Substitutions in a nanobody designed against cysteine-rich CPCC

The target was cysteine-rich CPCC from Gammaproteobacteria, possibly one domain of the protein: MFLDMREESRTVECPCCGYICLKSGEYGEICQICYWEYDEEVEFRGTNPSVLNHGLTLIEARNNFDQFGACEERLVQYCLPPEARKEYKHVSET

The starting nanobody, numbered sequentially along its chain, was: QVQLVESGGGLVQAGGSLRLSCAASGSISNSHRIGWYRQAPGKQRELVAVITIFGLALYADSVEGRSTISSDNAKNTVYLQLSSLKPEDTAVYYCNAVIPDEDEPGGYDTYWGQGTQVTVSS

Here is the predicted structure of the unmutated complex.
Amino acid sequence: MFLDMREESRTVECPCCGYICLKSGEYGEICQICYWEYDEEVEFRGTNPSVLNHGLTLIEARNNFDQFGACEERLVQYCLPPEARKEYKHVSET
Amino acid sequence: QVQLVESGGGLVQAGGSLRLSCAASGSISNSHRIGWYRQAPGKQRELVAVITIFGLALYADSVEGRSTISSDNAKNTVYLQLSSLKPEDTAVYYCNAVIPDEDEPGGYDTYWGQGTQVTVSS
């Protein structure tokens, strides 16, 4: 285990699934929970299609997460399963 | 572990063409995405082209219409054909792969090559 080079804490909210599960939210980071890839161009309003997410808008991806547990149904198999998501806080938790 | 090795860079005159190759030490057929980024001196690294696990080729606006990305999964190699090269295309070109972790649900590993220099002279 790296102590001095350990991965940064996961302190950034994923805009798709709402879990605080991203390390930095930087270009190229993929959410382990819903598999949404960070796309700077969609962060402001969520209505622009994301090239990095196969043409999905953030709104569509959020709806997919609510239905399937992933930003896109065909990615469900790569996502952290629901029972393991308890390790992360969700922004809806007060 | 996957190692990525780029080749095919070099010096080319404006209007010319290059084909970059990225050879992987293991299978790339299960990559979430694999492709090319570039970085010019003093600039941020930027996307050039990627192939997704769904078979889509995605291109940055700056190279669309004059680049083609392709893969040969039998050879574990990804190619980037650049044409109509401009001095603005001068950069180090990096191969990048994102591969889901078979042993850790939600996990993935990111791999980068060492880069290959492309220099376009006028």
């Amino acid at each position: 285990m790296f102590l001095d080079m350990r991965e940064e804490s996961r302190t950034v909210e994923c805009p798709c699934c709402g879990y605080i599960c991203l390390k930095s939210g930087e270009y190229g980071e993929i959410c382990q929970i819903c598999y949404w890839e960070y796309d700077e161009e969609v962060e402001f309003r969520g209505t622009n299609p994301s090239v990095l997410n196969h043409g999905l808008t953030l709104i569509e991806a959020r709806n997919n997460f609510d239905q399937f547990g992933a930003c896109e149904e065909r990615l469900v198999q790569y996502c952290l399963p629901p029972e393991a998501r308890k390790e992360y806080k969700h922004v809806s938790e007060t | 572990q996957v190692q990525l090795v780029e080749s095919g860079g070099g010096l080319v005159q404006a209007g010319g063409s290059l084909r970059l190759s990225c050879a992987a030490s293991g299978s790339i057929s299960n990559s979430h995405r694999i492709g090319w980024y570039r970085q010019a001196p003093g600039k941020q690294r930027e996307l050039v082209a990627v192939i997704t696990i769904f078979g889509l080729a995605l291109y940055a606006d700056s190279v669309e219409g004059r680049s083609t990305i392709s893969s040969d999964n039998a050879k574990n190699t990804v190619y980037l054909q650049l044409s109509s090269l401009k001095p603005e295309d001068t950069a180090v070109y990096y191969c990048n792969a994102v591969i889901p972790d078979e042993d850790e649900p939600g996990g993935y590993d990111t791999y980068w090559g060492q880069g290959t220099q492309v220099t376009v002279s006028s």

All structures and binding outcomes below were computed, and none was measured.

The first mutant had tyrosine in place of His32, a CDR1 residue that lay against the target's Ile30, Tyr35 and Leu75. It was predicted to boost binding and became the incumbent. Tyrosine kept the same partners, and its larger, less polar ring probably suited this hydrophobic patch better. Elsewhere, the binder's Leu47 reached target Leu52 and the backbone of binder Gly106 hydrogen-bonded to target Gln32, while binder Ile53 and Leu56 drew away from their partners.

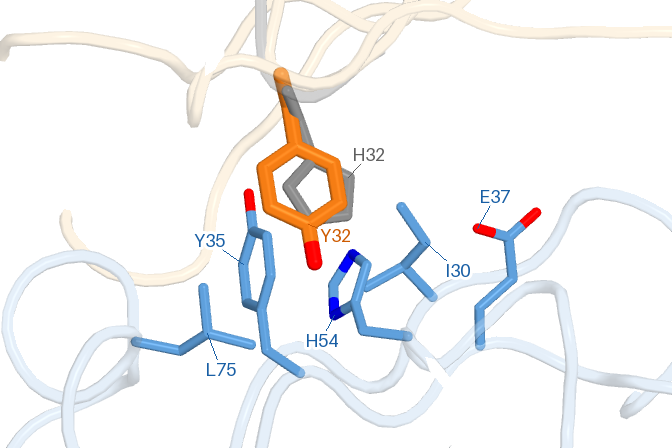
Tyrosine (orange, new) in place of binder His32 (gray, old), with target Ile30, Tyr35, Glu37, His54 and Leu75 in blue. The close-ups each come from a single predicted structure, whose polar contacts are dashed; a bond that most other predictions lack is treated as absent in the text.

The next mutant put glutamine in place of CDR2 Leu56, which grazed target Arg74, and methionine in place of CDR3 Val98, which rested on target Ile30. It underperformed badly in silico, and the incumbent stayed. Glutamine only brushed target His54 and Arg74, while methionine extended to target Tyr35, and binder Leu47 lost target Val51. The longer methionine may have crowded the hydrophobic patch, but neither substitution was tested alone.

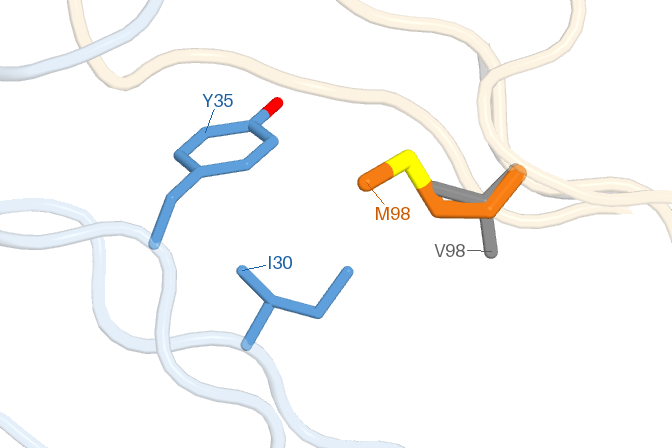
Methionine in place of binder Val98, with target Ile30 and Tyr35.

Glycine in place of the binder's Tyr32 was combined with aspartate in place of CDR2 Phe54. The tyrosine had covered target Ile30, Tyr35 and Leu75, and the phenylalanine had leaned on target Arg74 and Leu75. The pair was predicted to diminish binding greatly and was dropped. No reliable binding geometry emerged. Removing both rings around target Leu75 plausibly cost too much hydrophobic contact.

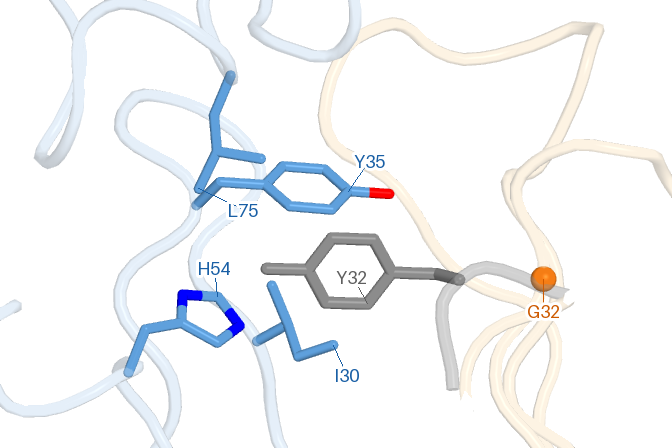
Glycine in place of binder Tyr32, overlaid on the incumbent's pose, with target Ile30, Tyr35, His54 and Leu75.

Tryptophan was then tried in place of Gly107, a CDR3 residue that skimmed the target's Gln32 and Tyr35. Binding was predicted to weaken sharply, and glycine was retained. The mutant could not be placed on the target with confidence, so the cause was unclear. The loop may have accommodated the bulky ring poorly in this particular sequence.

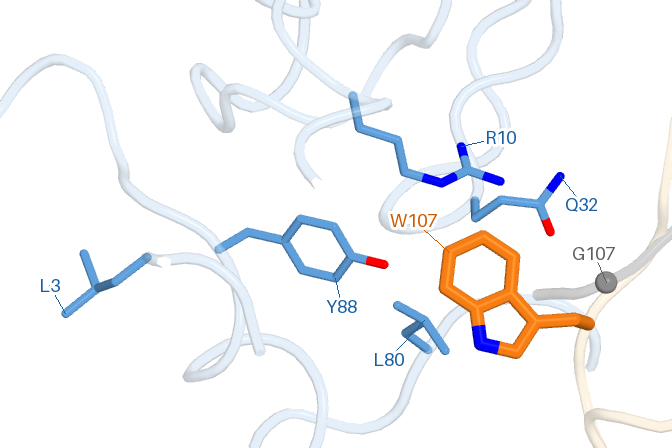
Tryptophan in place of binder Gly107, with target Leu3, Arg10, Gln32, Leu80 and Tyr88.

Another CDR3 mutant had asparagine in place of Asp109, which had no lasting partner on the target. Predicted binding was essentially unchanged, and the incumbent stood. Asparagine also stayed clear of the target, suggesting that the charge here mattered little. Binder Leu47 lost target Val51 and binder Gly106 lost its hydrogen bond to target Gln32, without evident cost.

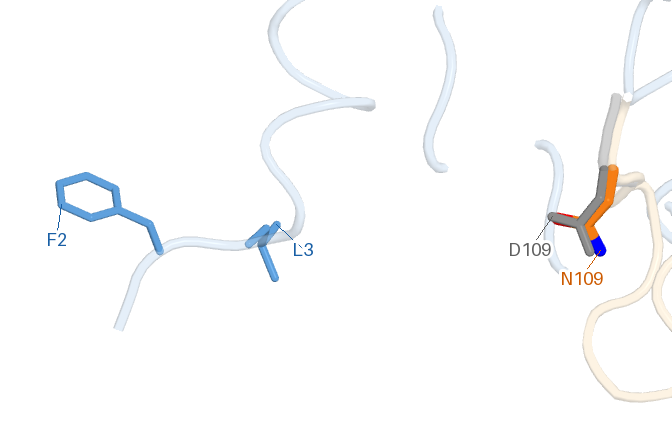
Asparagine in place of binder Asp109, with target Phe2 and Leu3.

Threonine in place of binder Tyr32, the ring against target Ile30, Tyr35 and Leu75, came with proline in place of binder Gly106, whose backbone hydrogen-bonded to target Gln32 and the backbone of target Tyr78. This mutant heavily underperformed the incumbent in silico and was set aside. Its position on the target was uncertain. Either substitution could have been responsible, since threonine offers little hydrophobic surface, while proline restricts the backbone and lacks an amide hydrogen to donate.

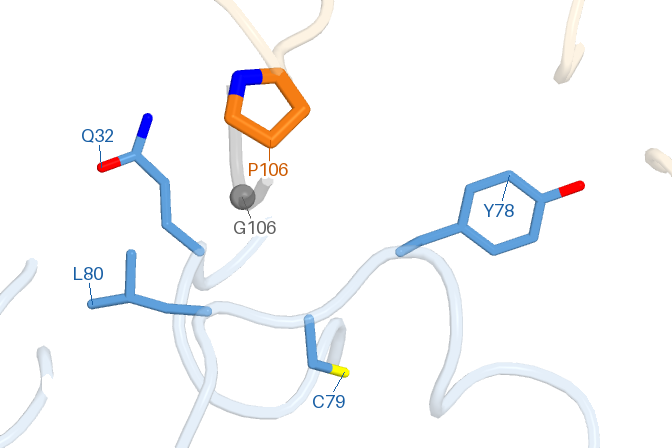
Proline in place of binder Gly106, overlaid on the incumbent's pose, with target Gln32, Tyr78, Cys79 and Leu80.

The following mutant carried asparagine in place of CDR1 Arg33, which formed a salt bridge with target Glu37, and valine in place of CDR2 Leu58, which touched target Val51 and His54. It was predicted to weaken binding severely and was not kept. No dependable complex was obtained. Loss of the charge pair was a plausible cause, although the shorter valine could also have contributed.

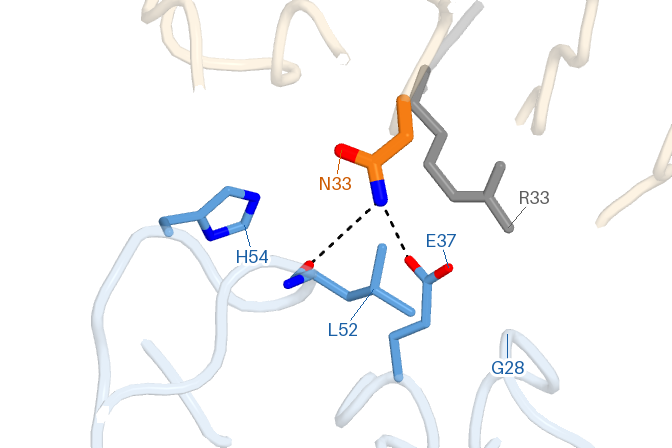
Asparagine in place of binder Arg33, with target Gly28, Glu37, Leu52 and His54.

Glutamate in place of binder Tyr32 was paired with threonine in place of binder Leu56. The former residue had sat on target Ile30, Tyr35 and Leu75, and the latter at the edge of target Arg74. A large drop in binding was predicted, leaving the incumbent in place. Glutamate retained only target Tyr35 and threonine had no stable partner, though binder Ile53 regained target Tyr78. A carboxylate was probably ill suited to the hydrophobic patch, but its effect was not isolated.

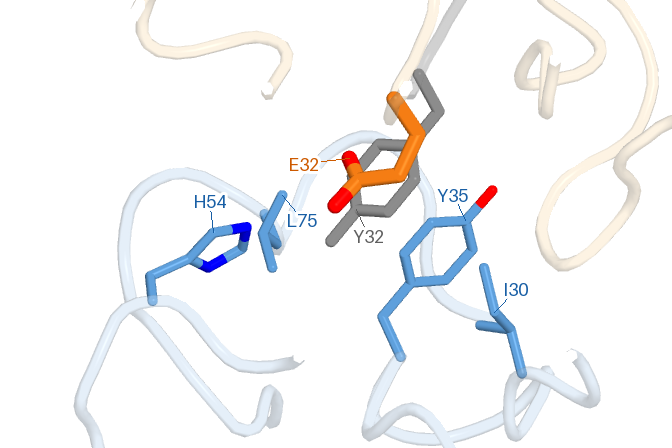
Glutamate in place of binder Tyr32, with target Ile30, Tyr35, His54 and Leu75.

Next came tyrosine in place of binder Phe54, which contacted target Arg74 and Leu75, and tyrosine in place of CDR3 Asp101, which had no steady contact. The mutant underperformed by a wide margin in silico and was discarded. Binder Tyr54 kept target Arg74, reached His54 and hydrogen-bonded to Glu72, but left Leu75. Binder Tyr101 found no partner. Although binder Leu47 and Ile53 also gained contacts, the ring's departure from target Leu75 may have outweighed them.

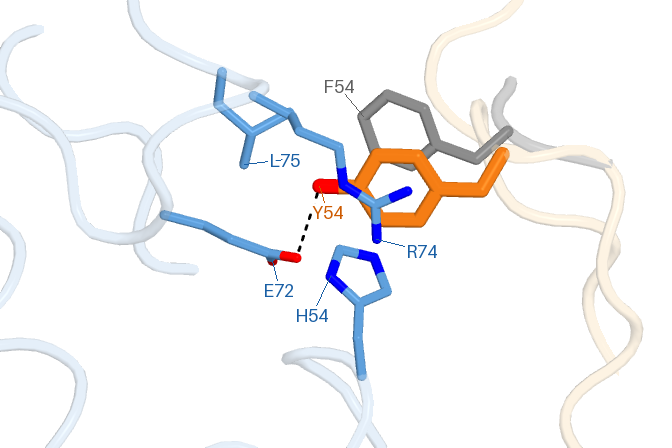
Tyrosine in place of binder Phe54, with target His54, Glu72, Arg74 and Leu75.

Glutamate in place of binder Leu56, which only grazed target Arg74, was tested with asparagine in place of the binder's unengaged Asp109. Together they were predicted to strengthen binding, and both passed into the new incumbent. Glutamate formed a salt bridge with target Arg74, asparagine remained unengaged, and binder Gly106 lost its bond to target Gln32. Because the asparagine alone had been neutral, the gain probably came from the charge pair, which the leucine, glutamine and threonine tried here could not form.

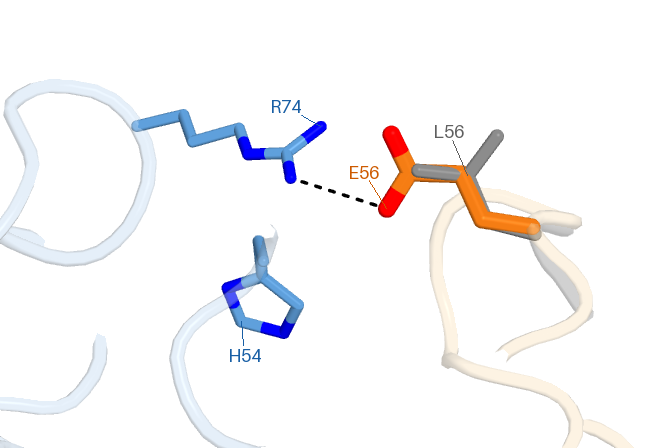
Glutamate in place of binder Leu56, with target His54 and Arg74.

Arginine was introduced in place of CDR2 Ile53, which lay against target Tyr78. This was predicted to diminish binding, so isoleucine stayed. Arginine maintained the contact and added a hydrogen bond to that tyrosine, while binder Val98 and Gly106 regained target Ile30 and Gln32, respectively. The contacts did not explain the decline, though stripping water from a charged group may have been costly.

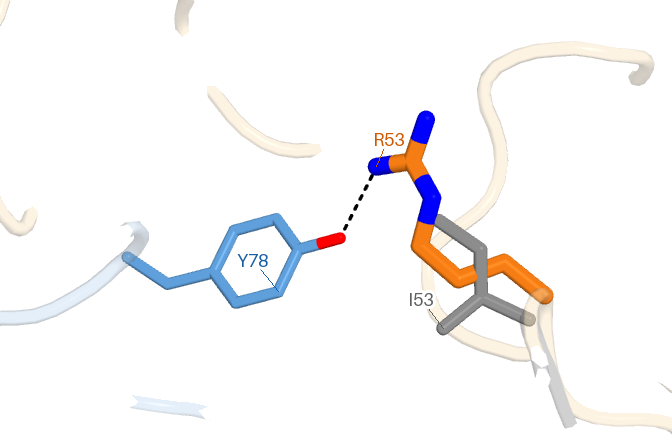
Arginine in place of binder Ile53, with target Tyr78.

A further mutant had tyrosine in place of binder Leu58, then touching target Val51, and tryptophan in place of binder Gly107, still skimming target Gln32 and Tyr35. It outperformed the incumbent in silico and replaced it. Tyrosine settled against target His54 and tryptophan against target Gln32. Binder Arg33 pressed closer to target Glu37 and hydrogen-bonded to the backbone of target Gly28, binder Val98 met target Ile30, and binder Pro105 left target Pro81. The rings may have broadened the interface, but credit could not be divided. Tryptophan alone had fared badly in an earlier incumbent, so its effect apparently depended on the surrounding sequence.

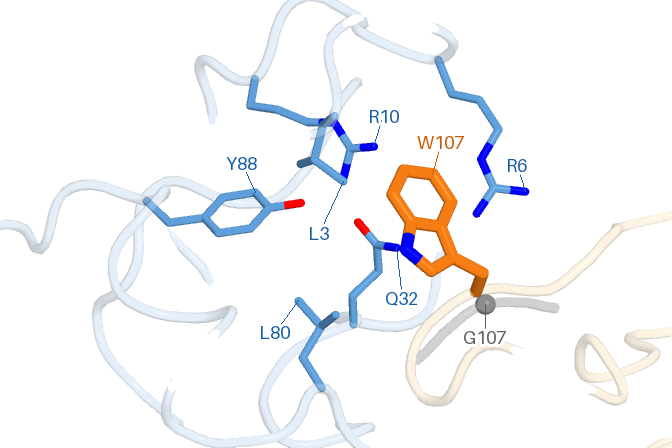
Tryptophan in place of binder Gly107, with target Leu3, Arg6, Arg10, Gln32, Leu80 and Tyr88.

Leucine in place of CDR2 Thr52, which brushed target His54, accompanied tyrosine in place of the binder's unpartnered Asp101. The mutant performed about as well as the incumbent in silico and was not adopted. Leucine lay more fully against target His54 and tyrosine reached target Arg6, while binder Arg33 fitted less closely against target Glu37. These changes may have offset one another. The tolerance of tyrosine at 101 also hinted that binder Tyr54 had caused the earlier decline.

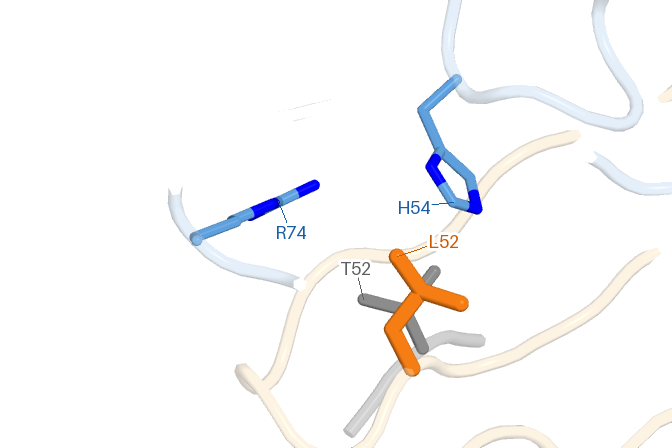
Leucine in place of binder Thr52, with target His54 and Arg74.

Two starting residues were then restored: histidine in place of binder Tyr32, which covered target Ile30, Tyr35 and Leu75, and glycine in place of binder Trp107, which rested on target Gln32. The combination was predicted to weaken binding greatly, and the incumbent held. Histidine missed target Ile30, and glycine made only glancing contact. Binder Arg33 and Gly106 lost hydrogen bonds to target Gly28 and Gln32, despite gains by binder Tyr58 and Pro105. The result was consistent with the earlier preference for tyrosine at 32, though losing the tryptophan may also have mattered.

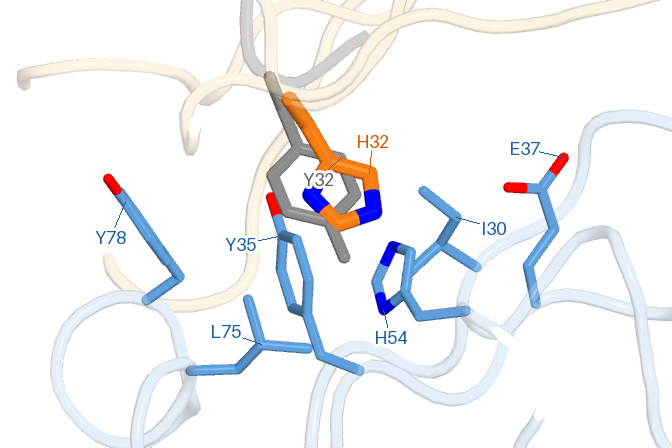
Histidine in place of binder Tyr32, with target Ile30, Tyr35, Glu37, His54, Leu75 and Tyr78.

Tyrosine was tested alone in place of binder Arg33, which paired with target Glu37 and bonded to the backbone of target Gly28. The substitution was predicted to diminish binding steeply, and arginine remained. Tyrosine touched and hydrogen-bonded to target Glu37, but supplied neither a salt bridge nor the backbone bond. As with the asparagine tried here, a neutral donor seemed a poor replacement for a positive charge.

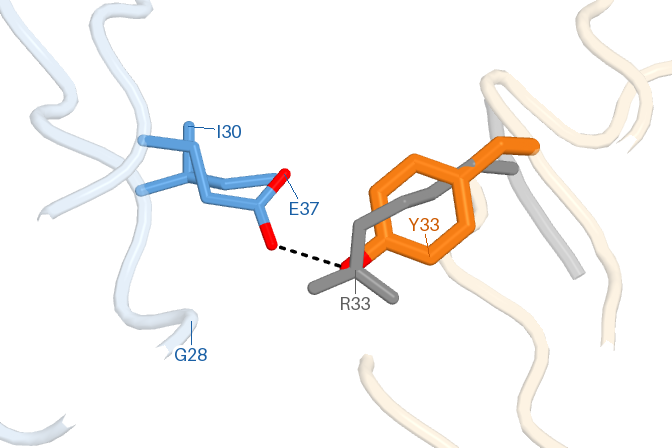
Tyrosine in place of binder Arg33, with target Gly28, Ile30 and Glu37.

Isoleucine in place of binder Tyr58, which lay on target His54, was joined by glycine in place of binder Trp107, which lay on target Gln32. This mutant underperformed in silico and was passed over. Isoleucine turned to target Val51, and glycine scarcely reached the target. Binder Arg33 lost target Gly28 and its snug fit against Glu37, and binder Val98 lost target Ile30. These contacts had arrived with the two rings, suggesting that one or both helped seat the binder.

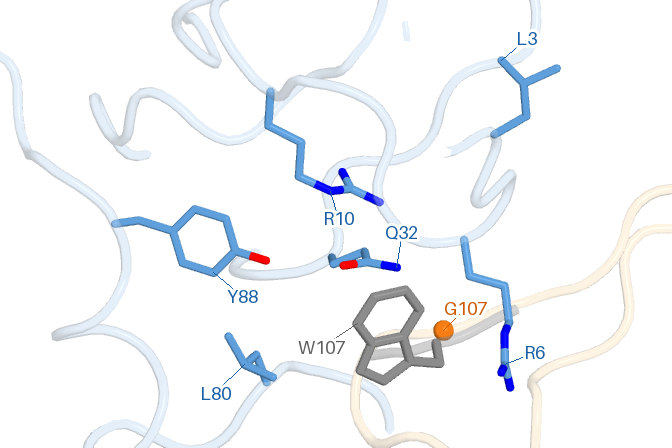
Glycine in place of binder Trp107, with target Leu3, Arg6, Arg10, Gln32, Leu80 and Tyr88.

Arginine was put in place of both binder Tyr32, on target Ile30, Tyr35 and Leu75, and binder Tyr58, on target His54. The mutant was predicted to weaken binding drastically, and the incumbent was kept. No trustworthy arrangement of the complex was found. Flexible, charged side chains probably replaced the rings poorly, although their separate effects were unknown.

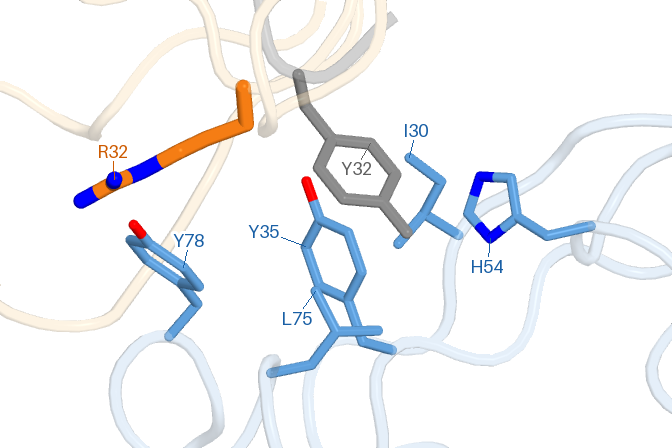
Arginine in place of binder Tyr32, with target Ile30, Tyr35, His54, Leu75 and Tyr78.

The best design overall carried Tyr32, Glu56, Tyr58, Trp107 and Asn109. It far outperformed the starting nanobody in silico, with a confidently modelled interface.

Its sequence was: QVQLVESGGGLVQAGGSLRLSCAASGSISNSYRIGWYRQAPGKQRELVAVITIFGEAYYADSVEGRSTISSDNAKNTVYLQLSSLKPEDTAVYYCNAVIPDEDEPGWYNTYWGQGTQVTVSS

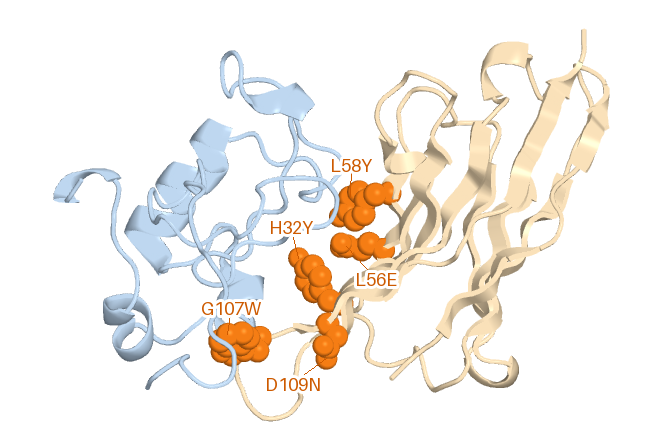
The final complex, with the target pale blue, the binder pale orange and side chains differing from the start as orange spheres.

The predictions favored aromatic cover over the target's Ile30, Tyr35 and Leu75, supplied by tyrosine at binder position 32, with phenylalanine at 54 against target Leu75 and Arg74. They also favored complementary charges: arginine at binder 33 for target Glu37, and glutamate at binder 56 for target Arg74. Tyrosine at 58 and tryptophan at 107 were favored as a pair, facing target His54 and Gln32. In the final model, CDR3 added Val98 and Tyr108 on target Ile30, and Pro100 and the Gly106 backbone on target Tyr78. Framework Tyr37 and Leu47 covered target Tyr27, Val51 and Leu52, and framework Gln44 hydrogen-bonded to target Glu40. Binder position 109, and apparently 52 and 101, tolerated the substitutions tried.

The predictions disfavored a neutral residue at binder 33 and arginine at 53. With less certainty, because the substitutions came in pairs, they disfavored small or charged residues at 32, aspartate or tyrosine at 54, methionine at 98 and proline at 106. Added hydrogen bonds did not by themselves improve predicted binding, which seemed to depend on keeping the hydrophobic cover and the charge pairs together.